A tyrosine at the end of a helix sits amid the surface that this antibody Fv covers, with both the heavy and light chains reaching toward it. It belongs to our target, a DUF433 domain-containing protein from a Verrucomicrobiota bacterium.

Target sequence: MQVVEPITHIRRDERGVAWIDDSNTKVIEVAMDHVAYGWNAQEIHAAHPHLSLGAIHAALSYYHDHKVQLDEQMERQLENYRKLRAEAPGQLKRESLEKRLGAK

Starting antibody: VH: QVQLVQSGAEMKKPGSSVKVSCKASGGSFDKSIIDWVRQAPGQGLEWMGGIAVRYGIAKYAEKFQGRLTITADRATNTAYMELSSLRFEDTAIYYCARNNPDFPLIPLMEYWGQGTLVTVSS VL: DIVMTQSPLSLPVTPGEPASISCRSNQSVVLSIGLSRLNWYLQRPGQSPQVLIYFASERQPGVPDRFSGSGSGTDFTLKISRVEAEDVGVYYCMQSGEYPYTFGPGTKVDIK

Computed backbone of the complex, before any changes:
Amino acid sequence: MQVVEPITHIRRDERGVAWIDDSNTKVIEVAMDHVAYGWNAQEIHAAHPHLSLGAIHAALSYYHDHKVQLDEQMERQLENYRKLRAEAPGQLKRESLEKRLGAK
Amino acid sequence: QVQLVQSGAEMKKPGSSVKVSCKASGGSFDKSIIDWVRQAPGQGLEWMGGIAVRYGIAKYAEKFQGRLTITADRATNTAYMELSSLRFEDTAIYYCARNNPDFPLIPLMEYWGQGTLVTVSS
Amino acid sequence: DIVMTQSPLSLPVTPGEPASISCRSNQSVVLSIGLSRLNWYLQRPGQSPQVLIYFASERQPGVPDRFSGSGSGTDFTLKISRVEAEDVGVYYCMQSGEYPYTFGPGTKVDIK
């Protein structure tokens, strides 16, 4: 008889959002560091010293097990990021941006 | 306004070292990734490495491992590259480049310094 | 290392006409979330490079809409719908999906 050991460090709230321990850090935040910067667990740990290395590995494991859902969430967040970037303060000064690009 | 200003041109002999500075202004330096890219005369662009400033995490292209050191001084908002054991083929313009610190999830070489010519000759 | 190639390496153009530049990688540059970490840069004569396109198809803010990028995986294209005199320079594709980041050899766009 085998006993399935539960995944530690990861908890889900009532909305289904995955969190790491009591850290106020979501799994998707760790996943985004991995995806956006290509960081491994050690590098993520250097950036988030309040998270244990075990917690970071658990978050990455959770990400890969729920990859389709979390990838869709990250893609939506990145799309919103791109939209905010296009609408950043100074959008009314498009002429200034064109000068930076050498358009005039 | 984000701006990168690099140190001036250098004349170096083979076997010596060069240290190039890249002073950033505008936006949070701590949220920056600073990349170094070189361009030999008449050649294309070559990524050398980069540093995530806040955490001191540096990445290097394998061909420069052991000769290149990238650092950042948060007190002066300045990144540095130091290339040792210089060879004739290290003659190039060296650029620093920076992401937009307001959008750190898009790690893009968005702002570029003016370039620093390093000439290696005997 | 991911090897990036570009075609053509030299592209003489007539102002007002379209131009197209191909970029190919020897490995996929698609990240885990389905986005291609493929960027396009322009280096005008005597200037530092400037970014035109990121994520294969997203124009950098302020870049004219005559520039467009497309493709995914290993095959990418930059198009200029109507070339202007200011578009002269060397165009580089670059992948940032895997260290070390690598550039293509460049495509020199020049007036005929």

Every structure and binding change here is a computer prediction, with nothing measured at the bench. Numbering is sequential along each chain. Antibody residues are marked heavy or light, and all others, including that tyrosine, Y37, belong to the target. Each mutant is built from and compared with the baseline, the best design so far.

Problem: Heavy Y55 rests on target W39 and A47, heavy K59 forms a salt bridge with E43, and the heavy P104 backbone hydrogen-bonds to Y37. What does heavy Y55->R + heavy K59->L + heavy P104->T do?

Solution: Predicted affinity decreases, so we keep the starting design. The mutant cannot be placed reliably on the target, leaving no contacts to explain the result.

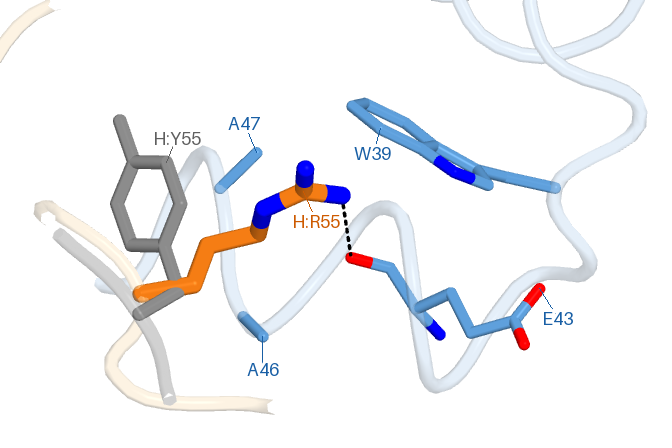
Heavy Y55->R near target W39, E43 and A47, with the old side chain gray, the new one orange and the target's residues blue. The close-ups each come from a single predicted structure, whose polar contacts are dashed; only those that persist from model to model count as bonds in the text.

Problem: Heavy D102 grazes target Y81, light S32 hydrogen-bonds to Y63 and K67, and light F55 lies against R82. How does heavy D102->E + light S32->L + light F55->P fare?

Solution: It is predicted to bind more tightly and becomes the baseline. Light L32 settles against target V35, D71, M74 and E75, and the light G34 backbone gains a hydrogen bond to E75. The other edited positions keep their partners. Burying the leucine is a plausible reason, though no edit is isolated.

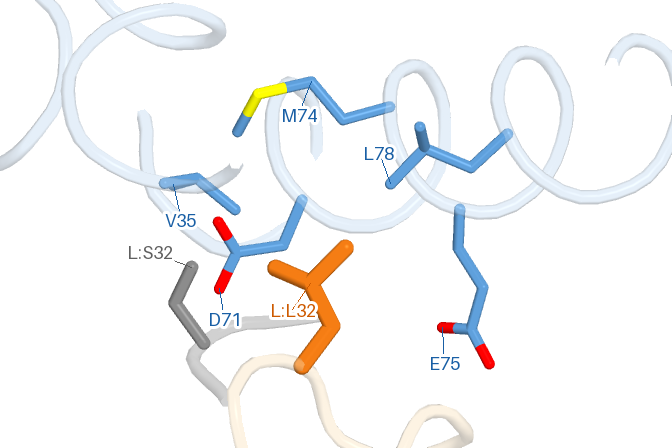
Light S32->L among target V35, D71, M74 and E75, with the old antibody laid onto the new pose.

Problem: Light V29, in CDR-L1, has no lasting contact with the target. Does light V29->L matter?

Solution: Predicted affinity is essentially unchanged, and the baseline stays. Light Y99 gains packing against target Y37 while light G34 loses its bond to E75, perhaps an even trade.

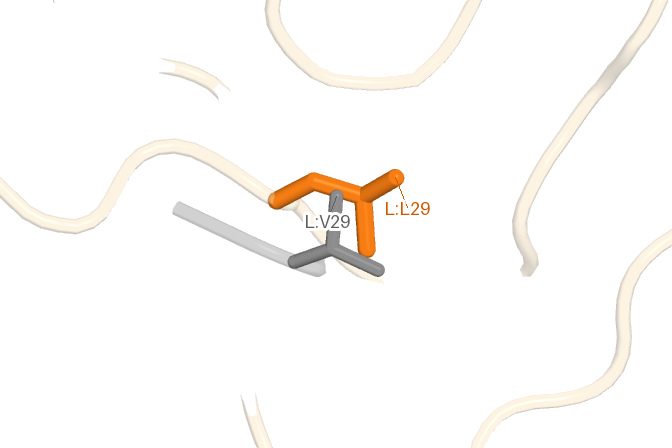
Light V29->L, with no target residue near enough to draw.

Problem: Consider heavy S28->N + heavy A58->T + heavy Y111->N + light V29->L. Of the old residues, only heavy Y111 steadily touches the target, at L92. What would you expect?

Solution: Predicted affinity increases greatly, and all four edits carry forward. The antibody shifts: heavy E102 now hydrogen-bonds to and leans on target Y81, heavy F103 leaves L84 and R85 for Q77, and heavy P104 loses its bond to Y37. The new residues themselves hardly reach the target, so the benefit probably comes from reseating CDR-H3. We cannot credit any one edit.

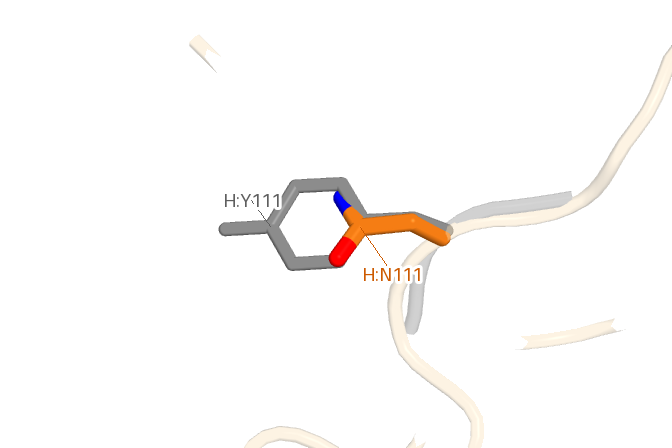
Heavy Y111->N, with the old antibody laid onto the new pose and no target residue near enough to draw.

Problem: Heavy A52 grazes target W39, heavy K59 bonds to G38 and E43, heavy L105 nestles against M32, V35 and A36, and light E58 pairs with R82 and R85. What about heavy A52->S + heavy K59->L + heavy L105->T + light E58->D?

Solution: It ranks far worse and is dropped. In a shifted pose, heavy L59 loses hold of the target, heavy T105 turns to Y37 and Y81, and the shorter light D58 reaches only R82. Lost charge pairs and lost nonpolar packing may both contribute.

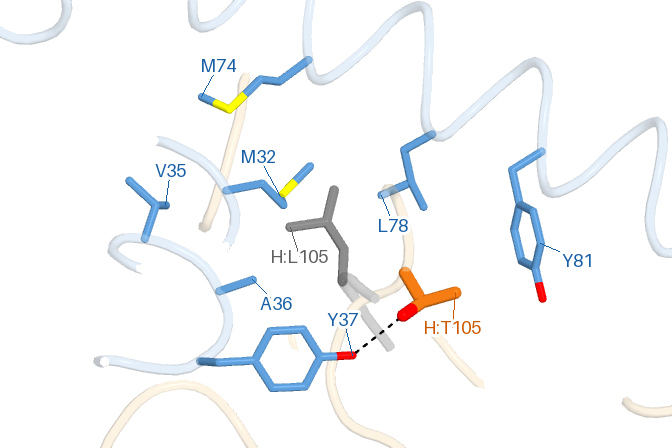
Heavy L105->T among target M32, V35, A36, Y37 and Y81.

Problem: Heavy P107, in CDR-H3, makes no consistent target contact in this baseline. What follows from heavy P107->L?

Solution: The edit is predicted to strengthen binding and joins the baseline. Heavy L107 reaches target Y37, and heavy P104 now lies against that tyrosine too. Leucine probably covers aromatic surface beyond the reach of the compact proline.

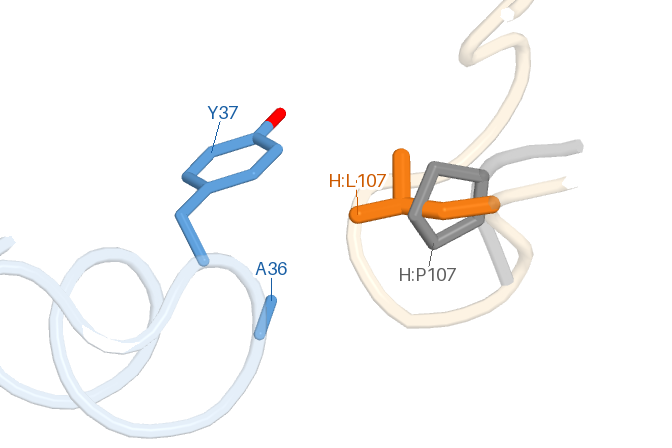
Heavy P107->L beside target A36 and Y37.

Problem: Heavy I33 touches target Y37, heavy I57 spans W39, E43 and A46, and heavy F103 covers Q77, L78 and Y81. Where does heavy I33->V + heavy I57->M + heavy F103->V rank?

Solution: It ranks far worse, so the baseline stands. Heavy V33 only brushes target Y37, heavy M57 misses A46, and heavy V103 keeps just Y81. All remain hydrophobic, which suggests that size and shape matter too.

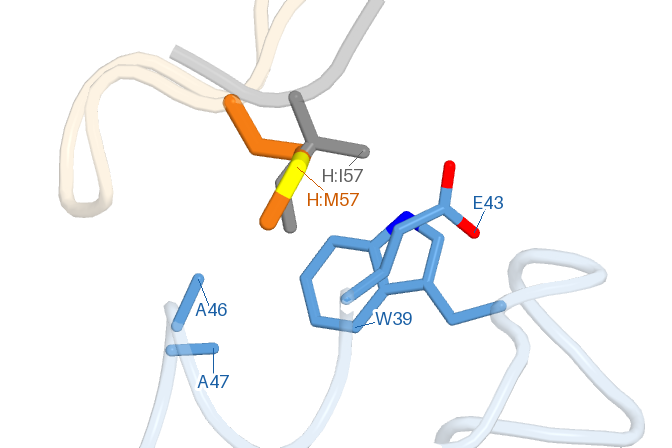
Heavy I57->M near target W39, E43 and A46.

Problem: Heavy Y55 meets target W39 and A47, light L32 meets D71, M74 and E75, and light L35 meets L78. How does heavy Y55->F + light L32->S + light L35->I compare?

Solution: It is predicted to bind more weakly and is set aside. Heavy F55 and light I35 keep their partners, but light S32 offers only a hydrogen bond to target D71. The pose moves and CDR-L1 loses backbone bonds to E75 and R82, making the serine our main suspect.

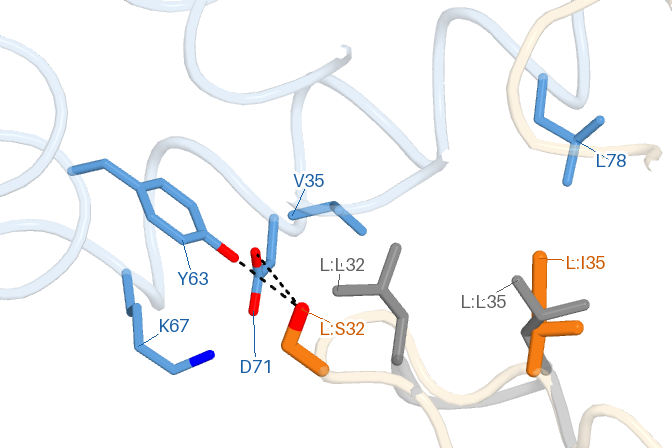
Light L32->S + light L35->I near target V35, D71 and L78, with the old antibody laid onto the new pose.

Problem: Light L32 lies along the target helix bearing D71, M74 and E75. What does light L32->P do by itself?

Solution: The edit is computed to be unfavorable, and leucine stays. Proline merely skims target K67 and D71, and the same CDR-L1 backbone bonds disappear. The leucine seems to position its loop as well as cover the helix.

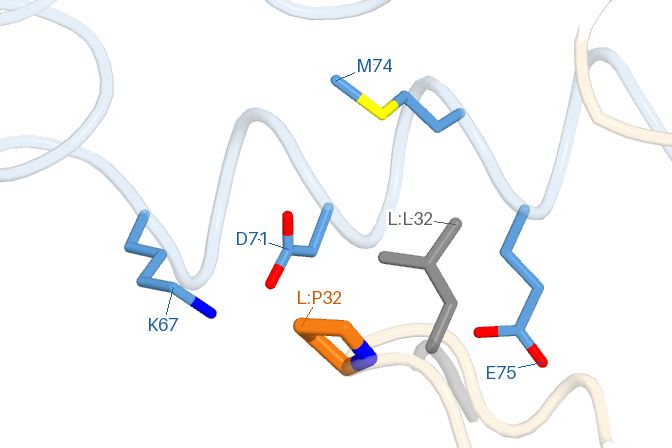
Light L32->P near target K67, D71, M74 and E75.

Problem: Heavy I33 touches target Y37, light I33 touches and bonds to E75, and light R37 lies on A36 and hydrogen-bonds to its backbone. What comes of heavy I33->H + light I33->R + light R37->Y?

Solution: Predicted affinity decreases, and none is kept. Heavy H33 still touches target Y37 and light R33 adds a salt bridge to E72, but the new light tyrosine abandons A36, and light Y99 loses its bond to the target Y37 backbone. The added charge pair apparently cannot repay those losses.

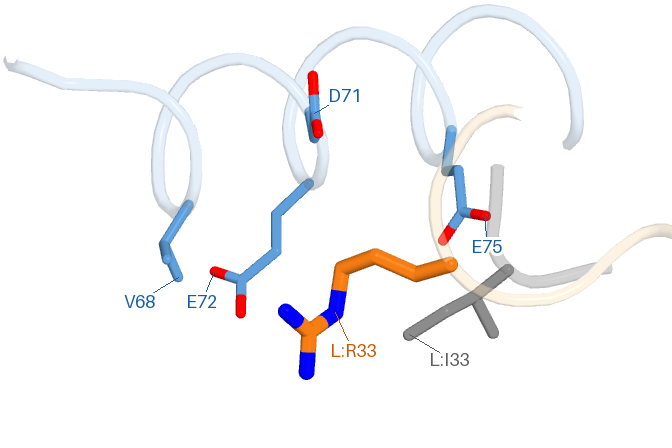
Light I33->R beside target D71, E72 and E75.

Problem: Heavy L105 contacts target M32 and A36, heavy I106 contacts L78 and Y81, light L31 contacts V35, and light Y99 touches and bonds to Y37. What is your guess for heavy L105->F + heavy I106->V + light L31->I + light Y99->Q?

Solution: The set is predicted to weaken binding and is discarded. Heavy F105 extends to target V35 and M74, but heavy V106 loses L78, and light I31 and light Q99 scarcely reach their partners. Those losses could mask any benefit from the phenylalanine.

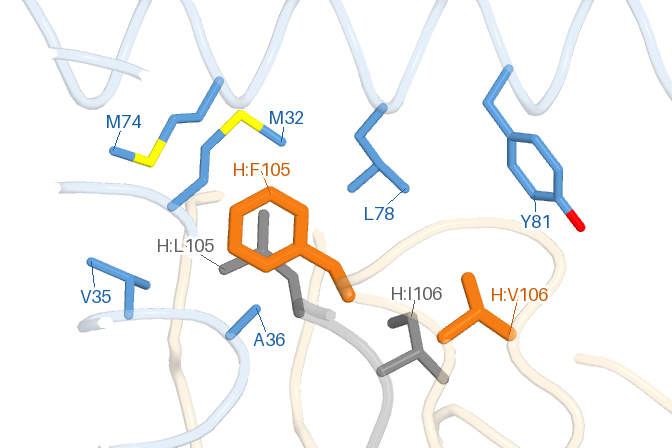
Heavy L105->F + heavy I106->V among target M32, A36, M74, L78 and Y81.

Problem: Heavy T58 grazes target E43, heavy K59 holds G38 and E43, light L32 covers D71, M74 and E75, and light R37 holds A36. How about heavy T58->E + heavy K59->S + light L32->M + light R37->K?

Solution: Predicted affinity decreases sharply, leaving the baseline in place. Methionine keeps the leucine's contacts, whereas heavy S59 and light K37 make none of the old polar bonds. Those missing bonds are the likeliest cause, and heavy E58 may also repel target E43.

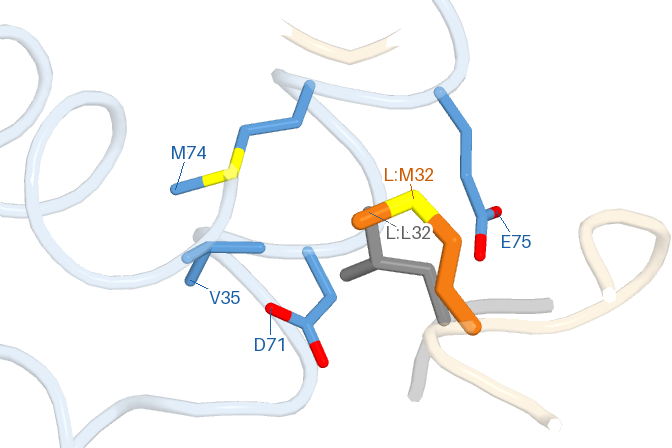
Light L32->M among target V35, D71, M74 and E75.

Problem: Heavy L107 and light Y99 both engage target Y37, while light L32 sits by M74 and light R37 bonds to A36. What happens with heavy L107->A + light L32->F + light R37->K + light Y99->W?

Solution: This mutant is predicted to bind much more weakly and is rejected. Although the pose shifts, both new aromatics retain the old contacts. Heavy A107 falls short of target Y37, and light K37 again misses the bond to A36, so suspicion falls on these shorter side chains.

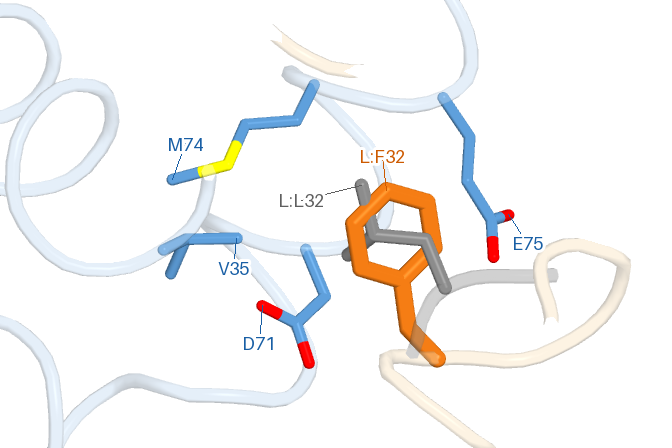
Light L32->F among target V35, D71, M74 and E75.

Problem: Heavy L105 sits against target M32 and A36. What does heavy L105->K do alone?

Solution: It is computed to be strongly unfavorable, so leucine remains. Lysine leaves both partners to pair with target D33 and lie along Y37, while heavy P104 loses Y37 and heavy I106 loses Y81. A salt bridge, whose charges must shed water, is probably a poor exchange for that nonpolar packing.

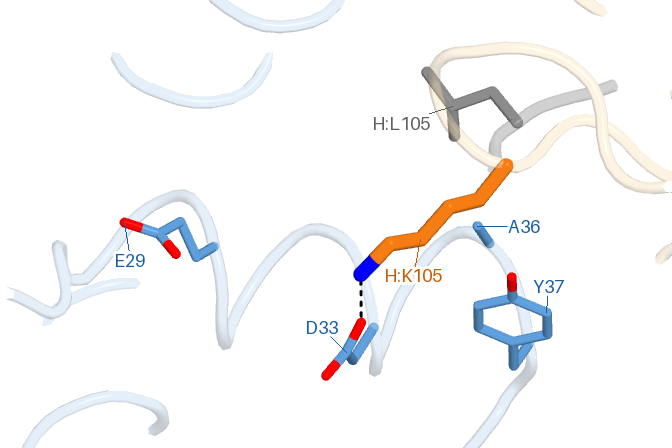
Heavy L105->K near target D33, A36 and Y37, with the old antibody laid onto the new pose.

Problem: Return to light L32, resting on target D71, M74 and E75. Asparagine is similar in size but polar, so how does light L32->N fare?

Solution: It ranks worse and is not adopted. Asparagine moves to target K67, and CDR-L1 loses its backbone bonds to E75 and R82. Taken with serine and proline, this suggests that seating the loop takes both reach and nonpolar character.

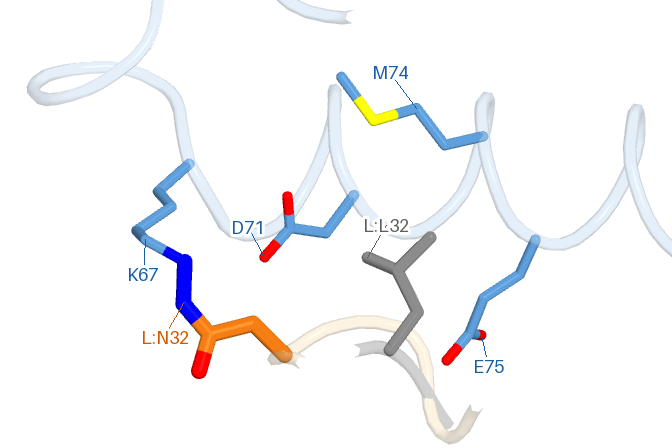
Light L32->N near target K67, D71, M74 and E75.

Problem: Heavy Y55 lies against target W39 and A47. What if heavy Y55->F removes just its hydroxyl?

Solution: Predicted affinity holds about level, and the baseline keeps tyrosine. Phenylalanine makes the same contacts, so the ring appears sufficient. This also points to the light chain edits as the trouble in the earlier mutant containing heavy F55.

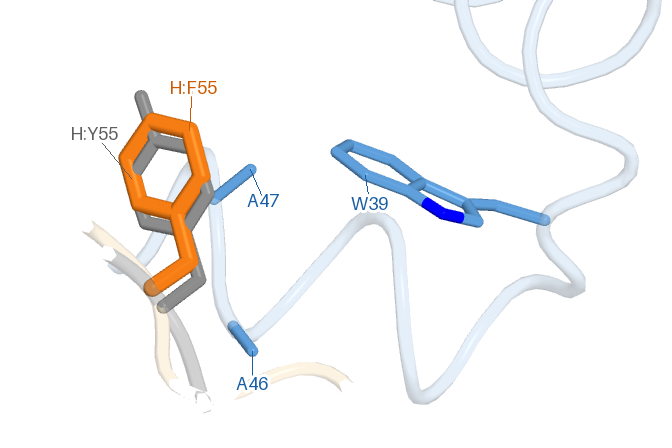
Heavy Y55->F beside target W39, A46 and A47.

Problem: Light L31 touches target V35, light L32 covers D71, M74 and E75, and light Y99 holds Y37. What do you predict for light L31->N + light L32->P + light Y99->T?

Solution: Together they are predicted to weaken binding greatly and are dropped. Light N31 and light T99 lose steady contact, light P32 reaches only target V35, and the CDR-L1 backbone bonds go. The light chain probably loses too many supports at once.

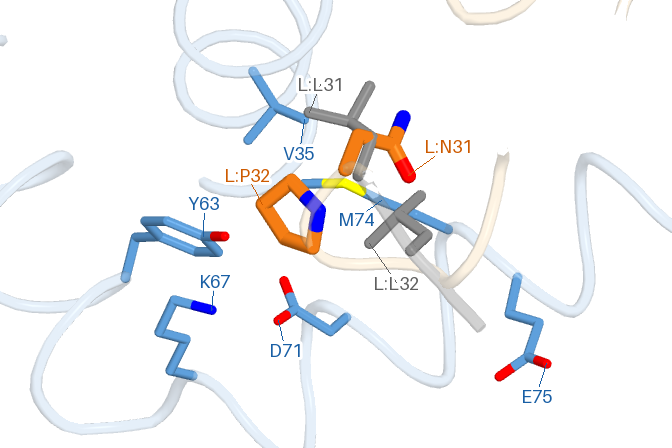
Light L31->N + light L32->P near target V35, D71, M74 and E75.

The best design overall ranks far better than the start. It carries heavy S28->N + heavy A58->T + heavy D102->E + heavy P107->L + heavy Y111->N + light V29->L + light S32->L + light F55->P.

Its sequence: VH: QVQLVQSGAEMKKPGSSVKVSCKASGGNFDKSIIDWVRQAPGQGLEWMGGIAVRYGITKYAEKFQGRLTITADRATNTAYMELSSLRFEDTAIYYCARNNPEFPLILLMENWGQGTLVTVSS VL: DIVMTQSPLSLPVTPGEPASISCRSNQSLVLLIGLSRLNWYLQRPGQSPQVLIYPASERQPGVPDRFSGSGSGTDFTLKISRVEAEDVGVYYCMQSGEYPYTFGPGTKVDIK

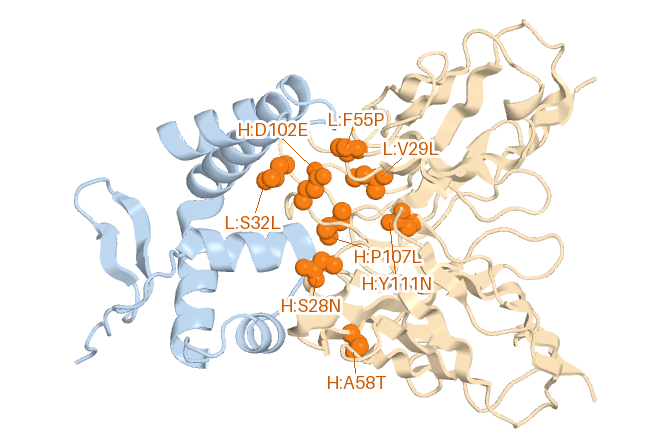
The whole final complex, with the target pale blue, the antibody pale orange and side chains that differ from the start as orange spheres.

So what does this target want? The predictions favor nonpolar cover over target M32, A36 and Y37 from leucines at heavy 105 and heavy 107. They also favor a sizeable hydrophobic residue at light 32, lying on target D71, M74 and E75. Single edits support all three choices, and suggest that either tyrosine or phenylalanine serves at heavy 55, against target W39.

With less certainty, because the edits come in groups, the predictions favor bulky heavy F103 and heavy I106 along target L78 and Y81, and an aromatic at light 99 beside Y37. The preferred polar anchors are heavy K59, for target G38 and E43, and light R37, for the A36 backbone. The predictions argue against giving up those anchors, shrinking the packing residues, putting proline or a small polar residue at light 32, and placing a charge at heavy 105, even when it finds a salt bridge.